# Editing a minibinder against a Bacillota nucleotidyl transferase domain protein

Target sequence: MENYTNLLEKLIPELVRIFQGSITSIILYGSVARGTQTEESDIDIAVLVGSYTKEMHEQMTDLVVDLELEYDKVLSVLLIDYDKFTEWENGSYCIKGGLRYLLHYIG

Starting binder, 84 residues: PERRTERRRSRYGIDYIITYIRDGDIITVILEFEVTSVEDRKAAHRVQFDVTLELIRQGYMPIDVSMFLRGNRLTIRIIARRVN

Here is the predicted structure of the unmutated complex.
């Protein structure tokens, strides 16, 4: 519980730094969001952005792996185009139905 | 459910096994890697991102990505729904 909280407290500001004004939301989902996690559980994050470059994605990958090694956890990151997310929400699927925490804005 | 398994080499220098399982509108993609370095972990995450983007291009909405690491074996499961 505390281990993933410390990881998230580091992850979120760094994601904001990488994507800057392009970030719309960071959504925690999966077993951690439901409070059913075990020590072996991954941490499931959806990052909604308006646009991003290859360099931003590479920086995110470096950050994710660094944090995985620091906290001995596995991070599962789903990077989603915000326009696609709103299309799905309105037409076919709403990720919010399975999520417990929505960080609409950054830390 | 239809199932197909392939061995692939990524553009990031890591080999992996990819399994597609289709059941109606749901596709499950399982990626299996042997990761022995920081570079292997980075490559695996990049493959997951590439596969997710390709599913989106094919008209699938990602529902879940999960990862399981046991020893040096990293398994990534991507679940997506067809949205036309």
């Amino acid at each position: 519980m505390e281990n993933y909280t410390n990881l998230l407290e580091k992850l979120i500001p760094e994601l904001v730094r990488i994507f800057q004004g392009s970030i719309t939301s960071i959504i925690l989902y999966g077993s951690v969001a439901r409070g059913t996690q075990t020590e072996e559980s991954d941490i499931d994050i959806a990052v909604l952005v308006g646009s991003y470059t290859k360099e931003m994605h590479e920086q995110m990958t470096d950050l994710v792996v660094d944090l995985e090694l620091e906290y001995d956890k596995v991070l599962s990151v789903l990077l989603i185009d915000y326009d696609k997310f709103t299309e799905w929400e309105n037409g076919s699927y709403c990720i919010k139905g399975g999520l417990r925490y929505l960080l609409h804005y950054i830390g | 459910p239809e199932r197909r398994t392939e061995r692939r080499r990524s553009r990031y220098g890591i080999d992996y096994i990819i399994t597609y399982i289709r059941d109606g509108d749901i596709i499950t993609v399982i990626l299996e890697f042997e990761v022995t370095s920081v570079e292997d972990r980075k490559a695996a995450h990049r493959v997951q991102f590439d596969v997710t983007l390709e599913l989106i291009r094919q008209g699938y909405m990602p529902i879940d990505v999960s990862m399981f690491l046991r020893g040096n074996r990293l398994t990534i499961r991507i679940i997506a729904r067809r949205v036309n």

The target was a polymerase nucleotidyl transferase domain-containing protein from Bacillota, possibly a single domain of it. All structures and outcomes here were computed predictions, and none was measured in the laboratory.

The site had a helical face beside a set of strands. Along the binder's helix 1, R41 and H45 met the target's E68, K42 and R46 paired with its D62, and F49 lay against its Y52, H57 and L79. The binder's strand 4 made backbone hydrogen bonds to the target's Y29, D42 and S76, while its nonpolar side chains covered the target's V74, L78, W88 and Y93. Both chains had a V65 and an L69, so target residues are always identified as such. Every edit was in the binder, and each mutant was compared with the current lead, initially the starting design.

## Helix 1 and strand 4

The first mutant, F49->T with V65->H, ranked worse than the start. T49 hydrogen-bonded to the target's H57 but no longer reached its Y52 or L79. H65 kept its hold on the target's S76 and L78 but lost the backbone bond to its Y29. Either loss could have contributed, as could the packing lost at binder P62 and L69.

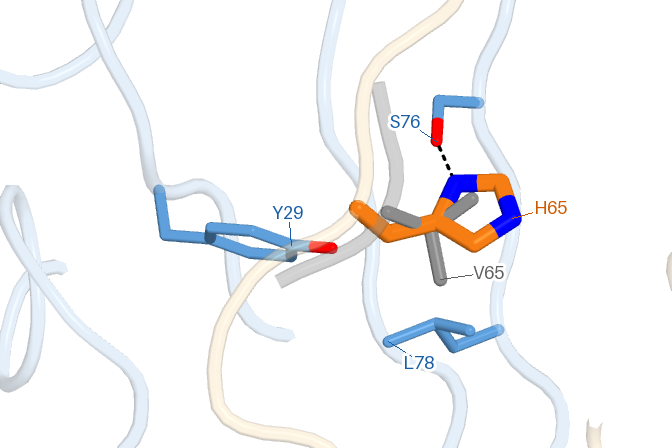
V65->H near target Y29, S76 and L78, with the old side chain gray, the new one orange and target residues blue. Dashes in these pictures mark polar contacts in a single prediction; some don't hold up in repeat predictions, and the text doesn't count them.

V65->A with S66->H scored about level with the start. The small alanine still touched the target's L78 and bonded to its S76 through the backbone, although the bond to target Y29 went. H66, like the serine, only grazed the target. Either both edits were tolerated or their effects offset each other.

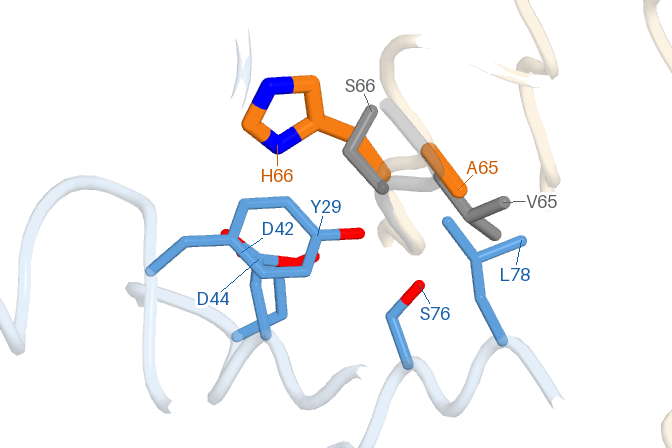
V65->A and S66->H beside target Y29, D42, D44, S76 and L78.

H45->M with P62->K ranked far worse. The binder could not be placed reliably, so there were no new contacts to read. Methionine could not be expected to replace histidine's hydrogen bond to target E68, and lysine put a flexible, charged chain where proline had rested against target L78 and W88. Either might have unsettled the interface.

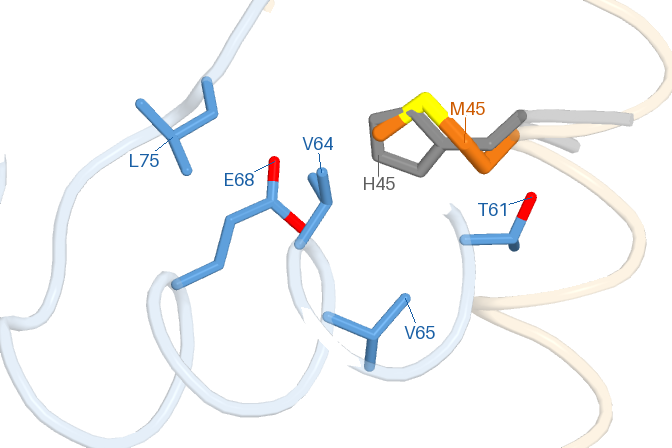
H45->M with target T61, V64, V65, E68 and L75.

V38->L with Q48->L scored far below the start. L38 leaned on the target's V65 instead of its L69, and L48 found no lasting partner. The whole binder shifted, gaining contact with target I95 while binder M61, P62 and L69 each lost packing. The longer side chain at 38 may have pushed the helix out of position.

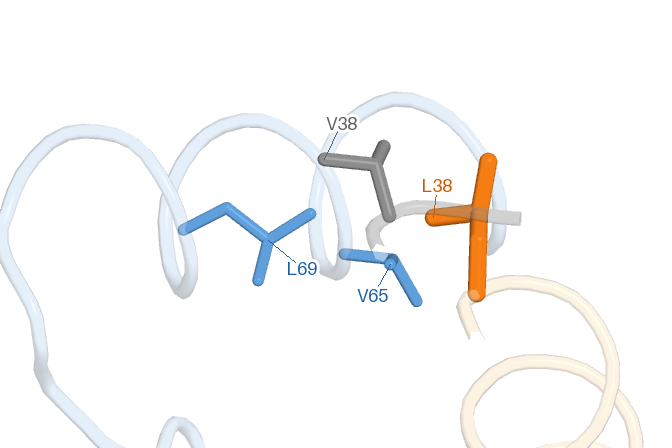
V38->L beside the target's V65 and L69.

V38->A with S66->H ranked better and became the current lead. Alanine largely withdrew from the target's L69, while H66 now lay against the target's D42 and hydrogen-bonded to it. Histidine can donate a hydrogen bond to a carboxylate from farther away than serine can. Since S66->H had brought no net gain alongside V65->A, the accompanying edit seemed to matter too.

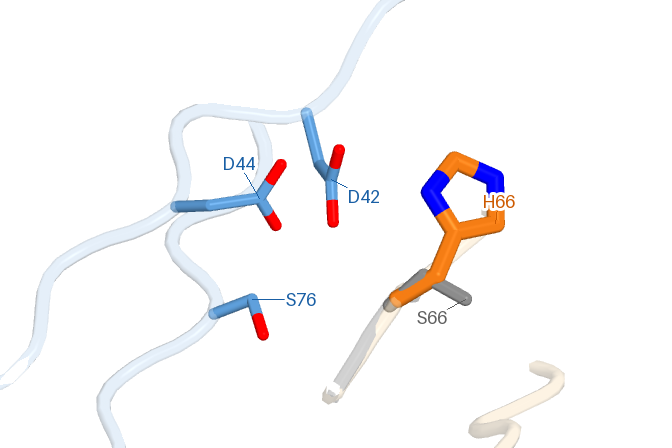
S66->H near target D42, D44 and S76.

## The target's acidic helix

A38->E with L69->K scored below the current lead. E38 restored contact with the target's L69 but brought a negative charge close to its D66, making repulsion a plausible cause. The binder's K69, like the leucine in the current lead, only brushed target V74.

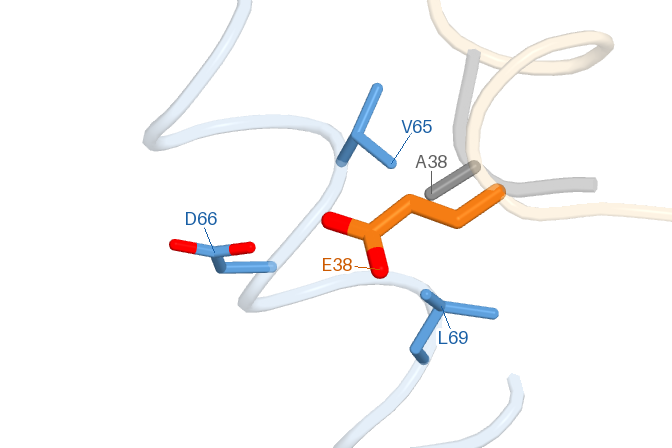
A38->E beside the target's V65, D66 and L69.

The mutant carrying A38->V and R46->Q ranked worse. Valine made no more contact than alanine had. R46 had formed salt bridges with the target's E58 and D62, whereas neutral glutamine scarcely reached that helix. The cost may have come from the lost charge pairing, the added bulk at 38, or both.

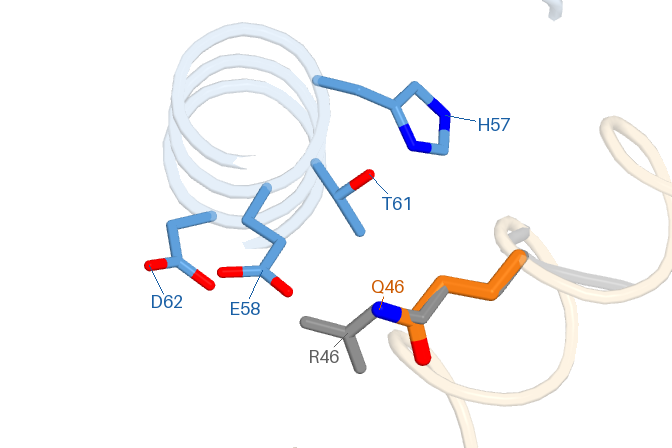
R46->Q with target H57, E58, T61 and D62.

## The aromatic patch and the neighboring strands

I63->L with I79->K scored above the current lead and replaced it, carrying A38 and H66 forward. I63 had only skimmed the target's C94 and K96, but leucine settled against its Y93, a suitable surface for a nonpolar side chain. Binder D64 also gained contact with target Y29, although H66 let go of target D42. K79, on strand 5, had no stable target partner, so its contacts did not explain any part it played.

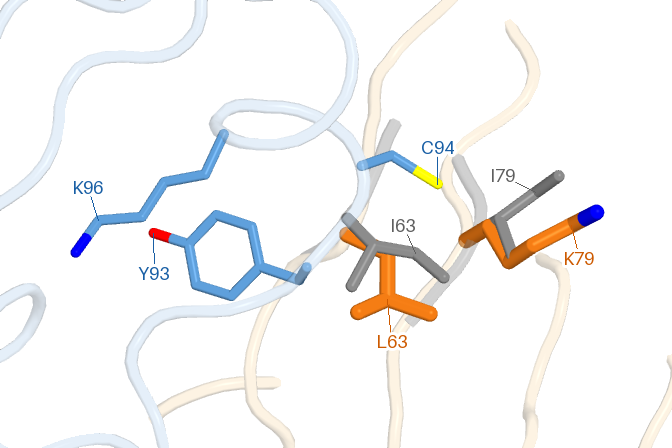
I63->L and I79->K, shown with target Y93, C94 and K96.

P62->A with V65->F ranked far worse. Alanine gave up proline's close fit against the target's L78 and W88. F65 still touched target L78, but its backbone no longer bonded to target Y29 or S76. The large ring may have held the strand away, since backbone hydrogen bonds need a close approach.

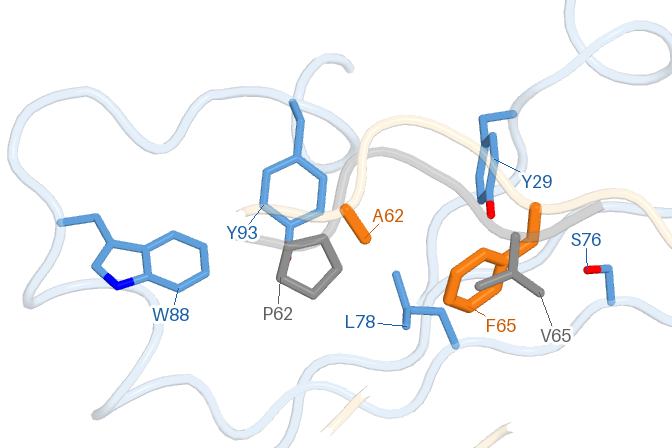
V65->F and P62->A among target Y29, S76, L78, W88 and Y93.

R46->T with V83->I left the ranking essentially unchanged and was not kept. Threonine lost the salt bridge to target D62, while I83, in a binder loop, reached target Y93. H66 switched its hydrogen bond from the target's D44 to its D42. The charge at 46 therefore seemed dispensable, at least when other contacts were gained.

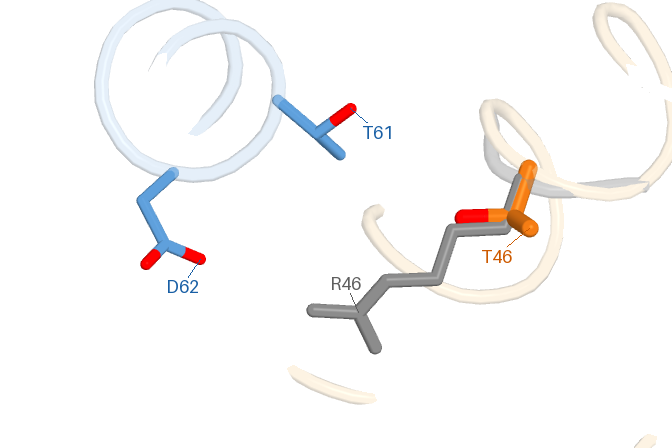
R46->T beside target T61 and D62.

## Between the target's helix and strands

H45->R with M67->S scored below the current lead. Arginine formed a salt bridge with target E68 and bonded to the backbone of target L75. Serine added hydrogen bonding to target S76 but lost methionine's packing against target V74 and S76, and binder V65 lost its backbone bond to that same serine of the target. The new polar contacts apparently did not repay these losses.

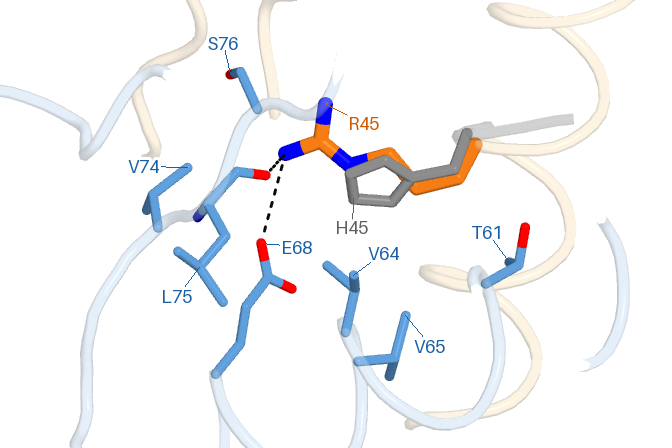
H45->R with nearby target residues, including E68, V74, L75 and S76.

A38->L with R46->A ranked far worse. Leucine again pressed against the target's V65, and A46 lost the salt bridge to its D62. Binder R11 also came near target K54, a like charge. Because the threonine mutant had tolerated losing that bridge, and both L38 mutants fared very poorly, bulk at 38 was the stronger suspect, though it was never tested alone.

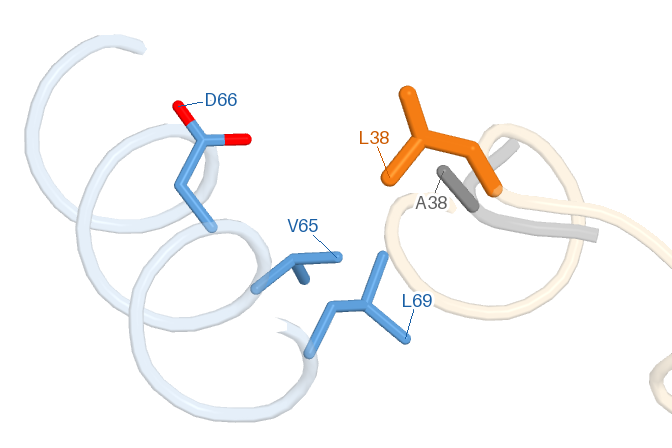
A38->L near the target's V65, D66 and L69.

With R41->E and M67->T, the design scored far below the current lead. No trustworthy binding arrangement emerged. R41 had lain across the target's V65 and L69 while pairing with its E68, so glutamate probably turned attraction into repulsion. Threonine also lacked the reach with which methionine had covered target V74 and S76.

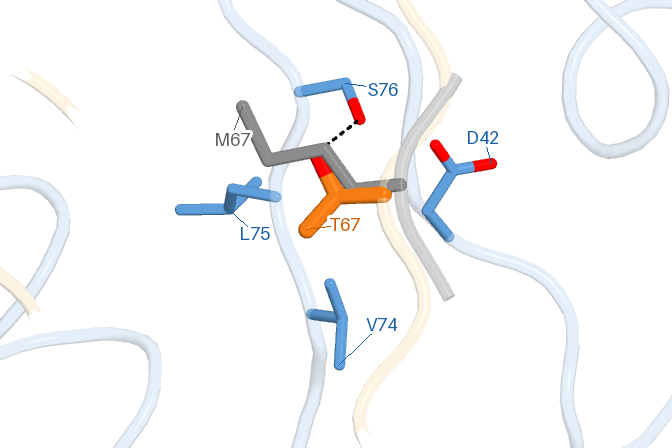
M67->T with target D42, V74, L75 and S76.

R41->I with M67->R also ranked far worse, again with the binder's placement uncertain. Isoleucine offered nonpolar surface but no charge for target E68, while arginine brought a charge to the position beside the target's nonpolar V74. These mutants suggested that R41, M67 or both were important, without separating them.

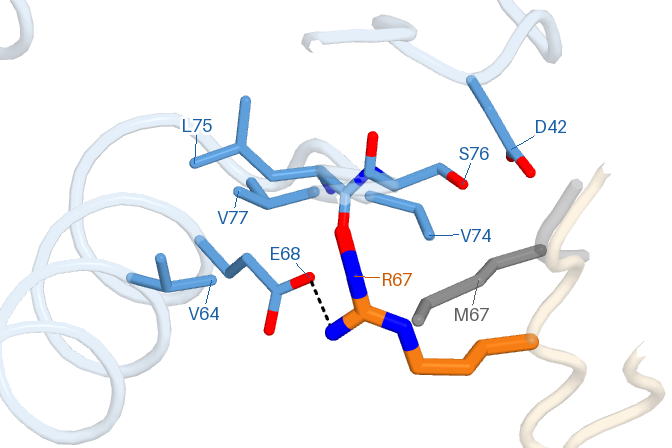
M67->R among target residues including D42, E68, V74 and S76.

## Strand 4 and the middle of helix 1

L63->I with V65->H ranked worse. Isoleucine touched the target's I95 instead of its Y93. H65 hydrogen-bonded to target S76 but gave up valine's backbone bonds and its contact with target L78. Binder M61, D64 and H66 lost contacts as well, suggesting a disturbance along much of the strand.

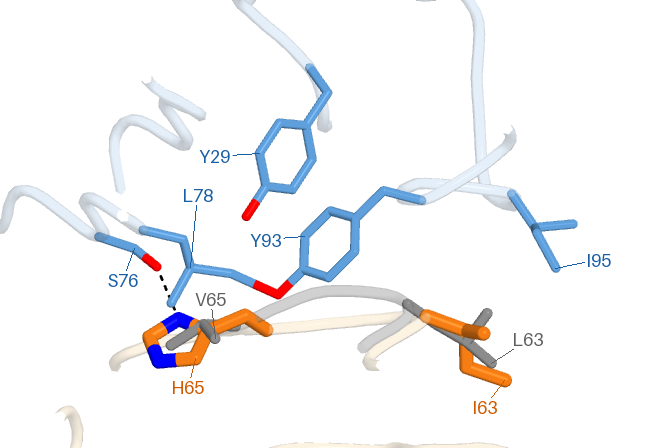
V65->H and L63->I with target Y29, S76, L78, Y93 and I95.

The mutant with H45->L and D64->N scored far below the current lead. Leucine lay against target T61 and V64 but could not hydrogen-bond to target E68, and binder F49 left the target's Y52 and L79 for its M60. N64 preserved the contact with target Y29, so the changes on the helix were the likelier cause.

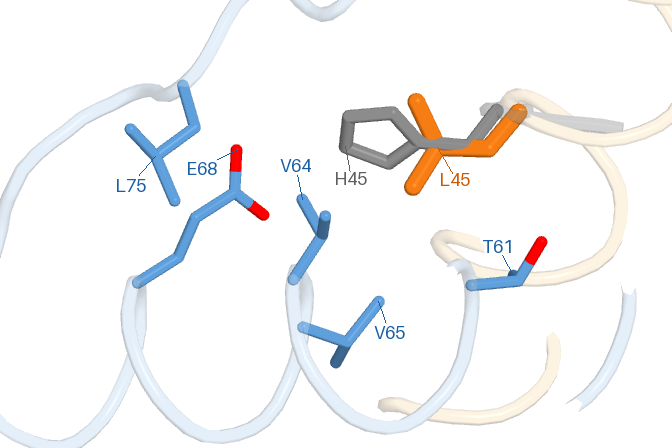
H45->L beside target T61, V64, V65, E68 and L75.

F49->Y with D64->R roughly tied with the current lead and was set aside. R64 stayed against target Y29 and formed salt bridges with target D42 and D44. Y49 kept the target's H57 but traded its Y52 and L79 for its M60. A gain on the strand may have cancelled a loss on the helix, or neither may have mattered much.

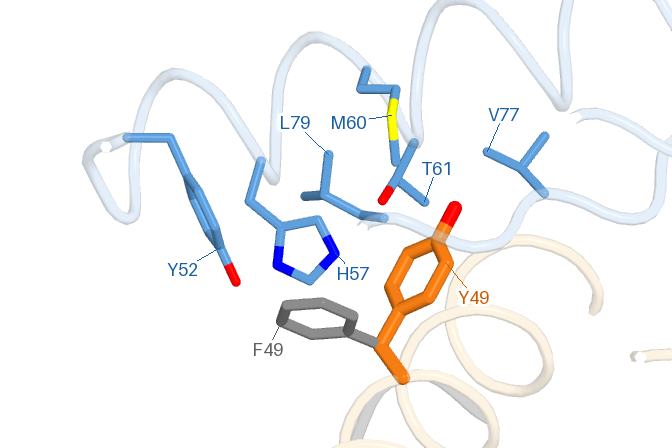
F49->Y among target residues including Y52, H57, M60 and L79.

H45->Y with V65->H ranked far worse. Tyrosine spread over the target's M60, T61 and V64 and bonded to the backbone of its V77, but abandoned its E68. H65 again lacked the backbone bond to target Y29. Touching more of the target apparently did not make up for losing these particular hydrogen bonds.

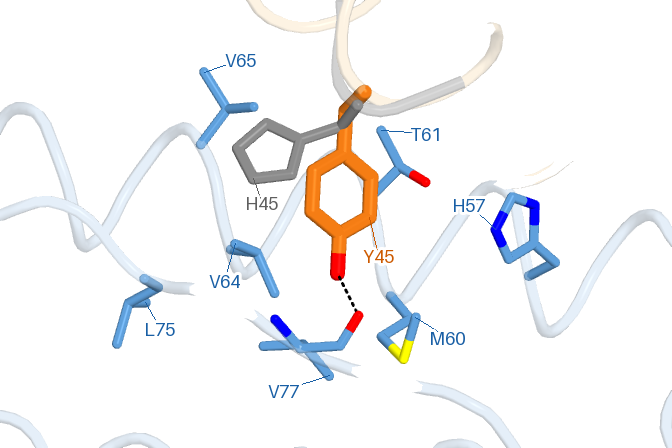
H45->Y with target residues including M60, T61, V64 and V77.

F49->H with D64->A ranked better and became the current lead. Histidine kept a flat ring against the target's H57 and L79 and made a hydrogen bond to its Y52. Alanine nearly lost contact with target Y29, but removed a negative charge that had sat close to target D44 in the starting design. Either change could have helped.

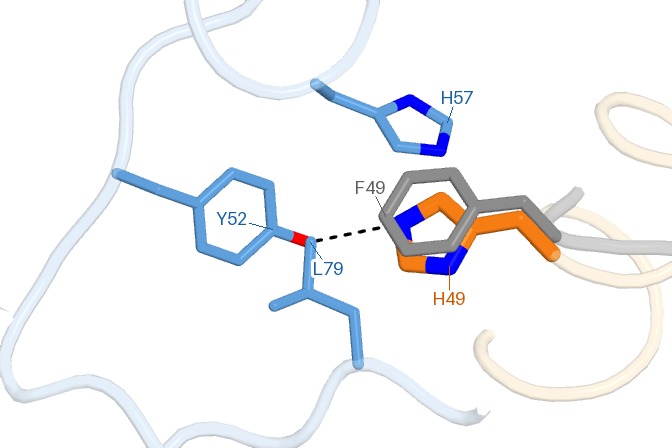
F49->H beside target Y52, H57 and L79.

## The whole interface

This last mutant was the best overall. It carried V38->A, F49->H, I63->L, D64->A, S66->H and I79->K, ranked far better than the start, and had a confidently predicted interface.

Final binder: PERRTERRRSRYGIDYIITYIRDGDIITVILEFEVTSAEDRKAAHRVQHDVTLELIRQGYMPLAVHMFLRGNRLTIRIKARRVN

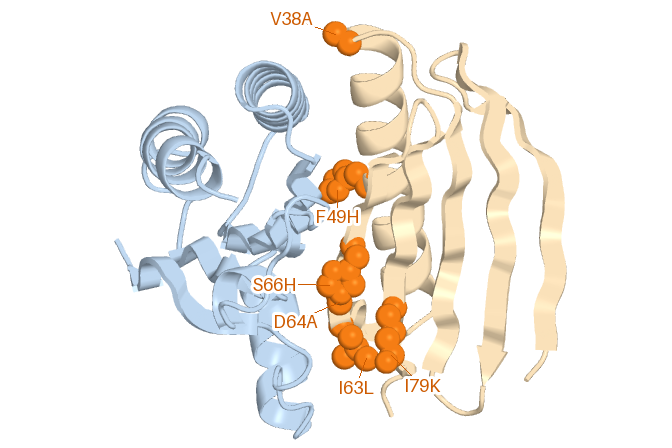
The final complex, with the target pale blue, the binder pale orange and side chains that differ from the start as orange spheres.

Because edits always came in pairs, the preferences at single positions remained inferences. On helix 1, the predictions favored positive and hydrogen-bonding side chains facing the target's acidic helix: R41 and H45 at target E68, and the unedited K42 at target D62. R46 ended up paired with target E58 but seemed more replaceable. They also favored a small residue at 38 and a compact ring at 49 that could rest against target H57 and L79 while bonding to target Y52.

On strand 4, the predictions favored a backbone close enough to bond to target Y29, D42 and S76, with nonpolar M61, P62, V65, M67 and L69 covering the target's W88, Y93, L78 and V74. Leucine at 63, alanine at 64 and histidine at 66 each arrived in an improved mutant, the last two plausibly suiting the acidic patch at target D42 and D44. The predictions argued against leucine or glutamate at 38, a bulky ring at 65, and replacing R41, H45, P62 or M67, even when the replacement made new contacts.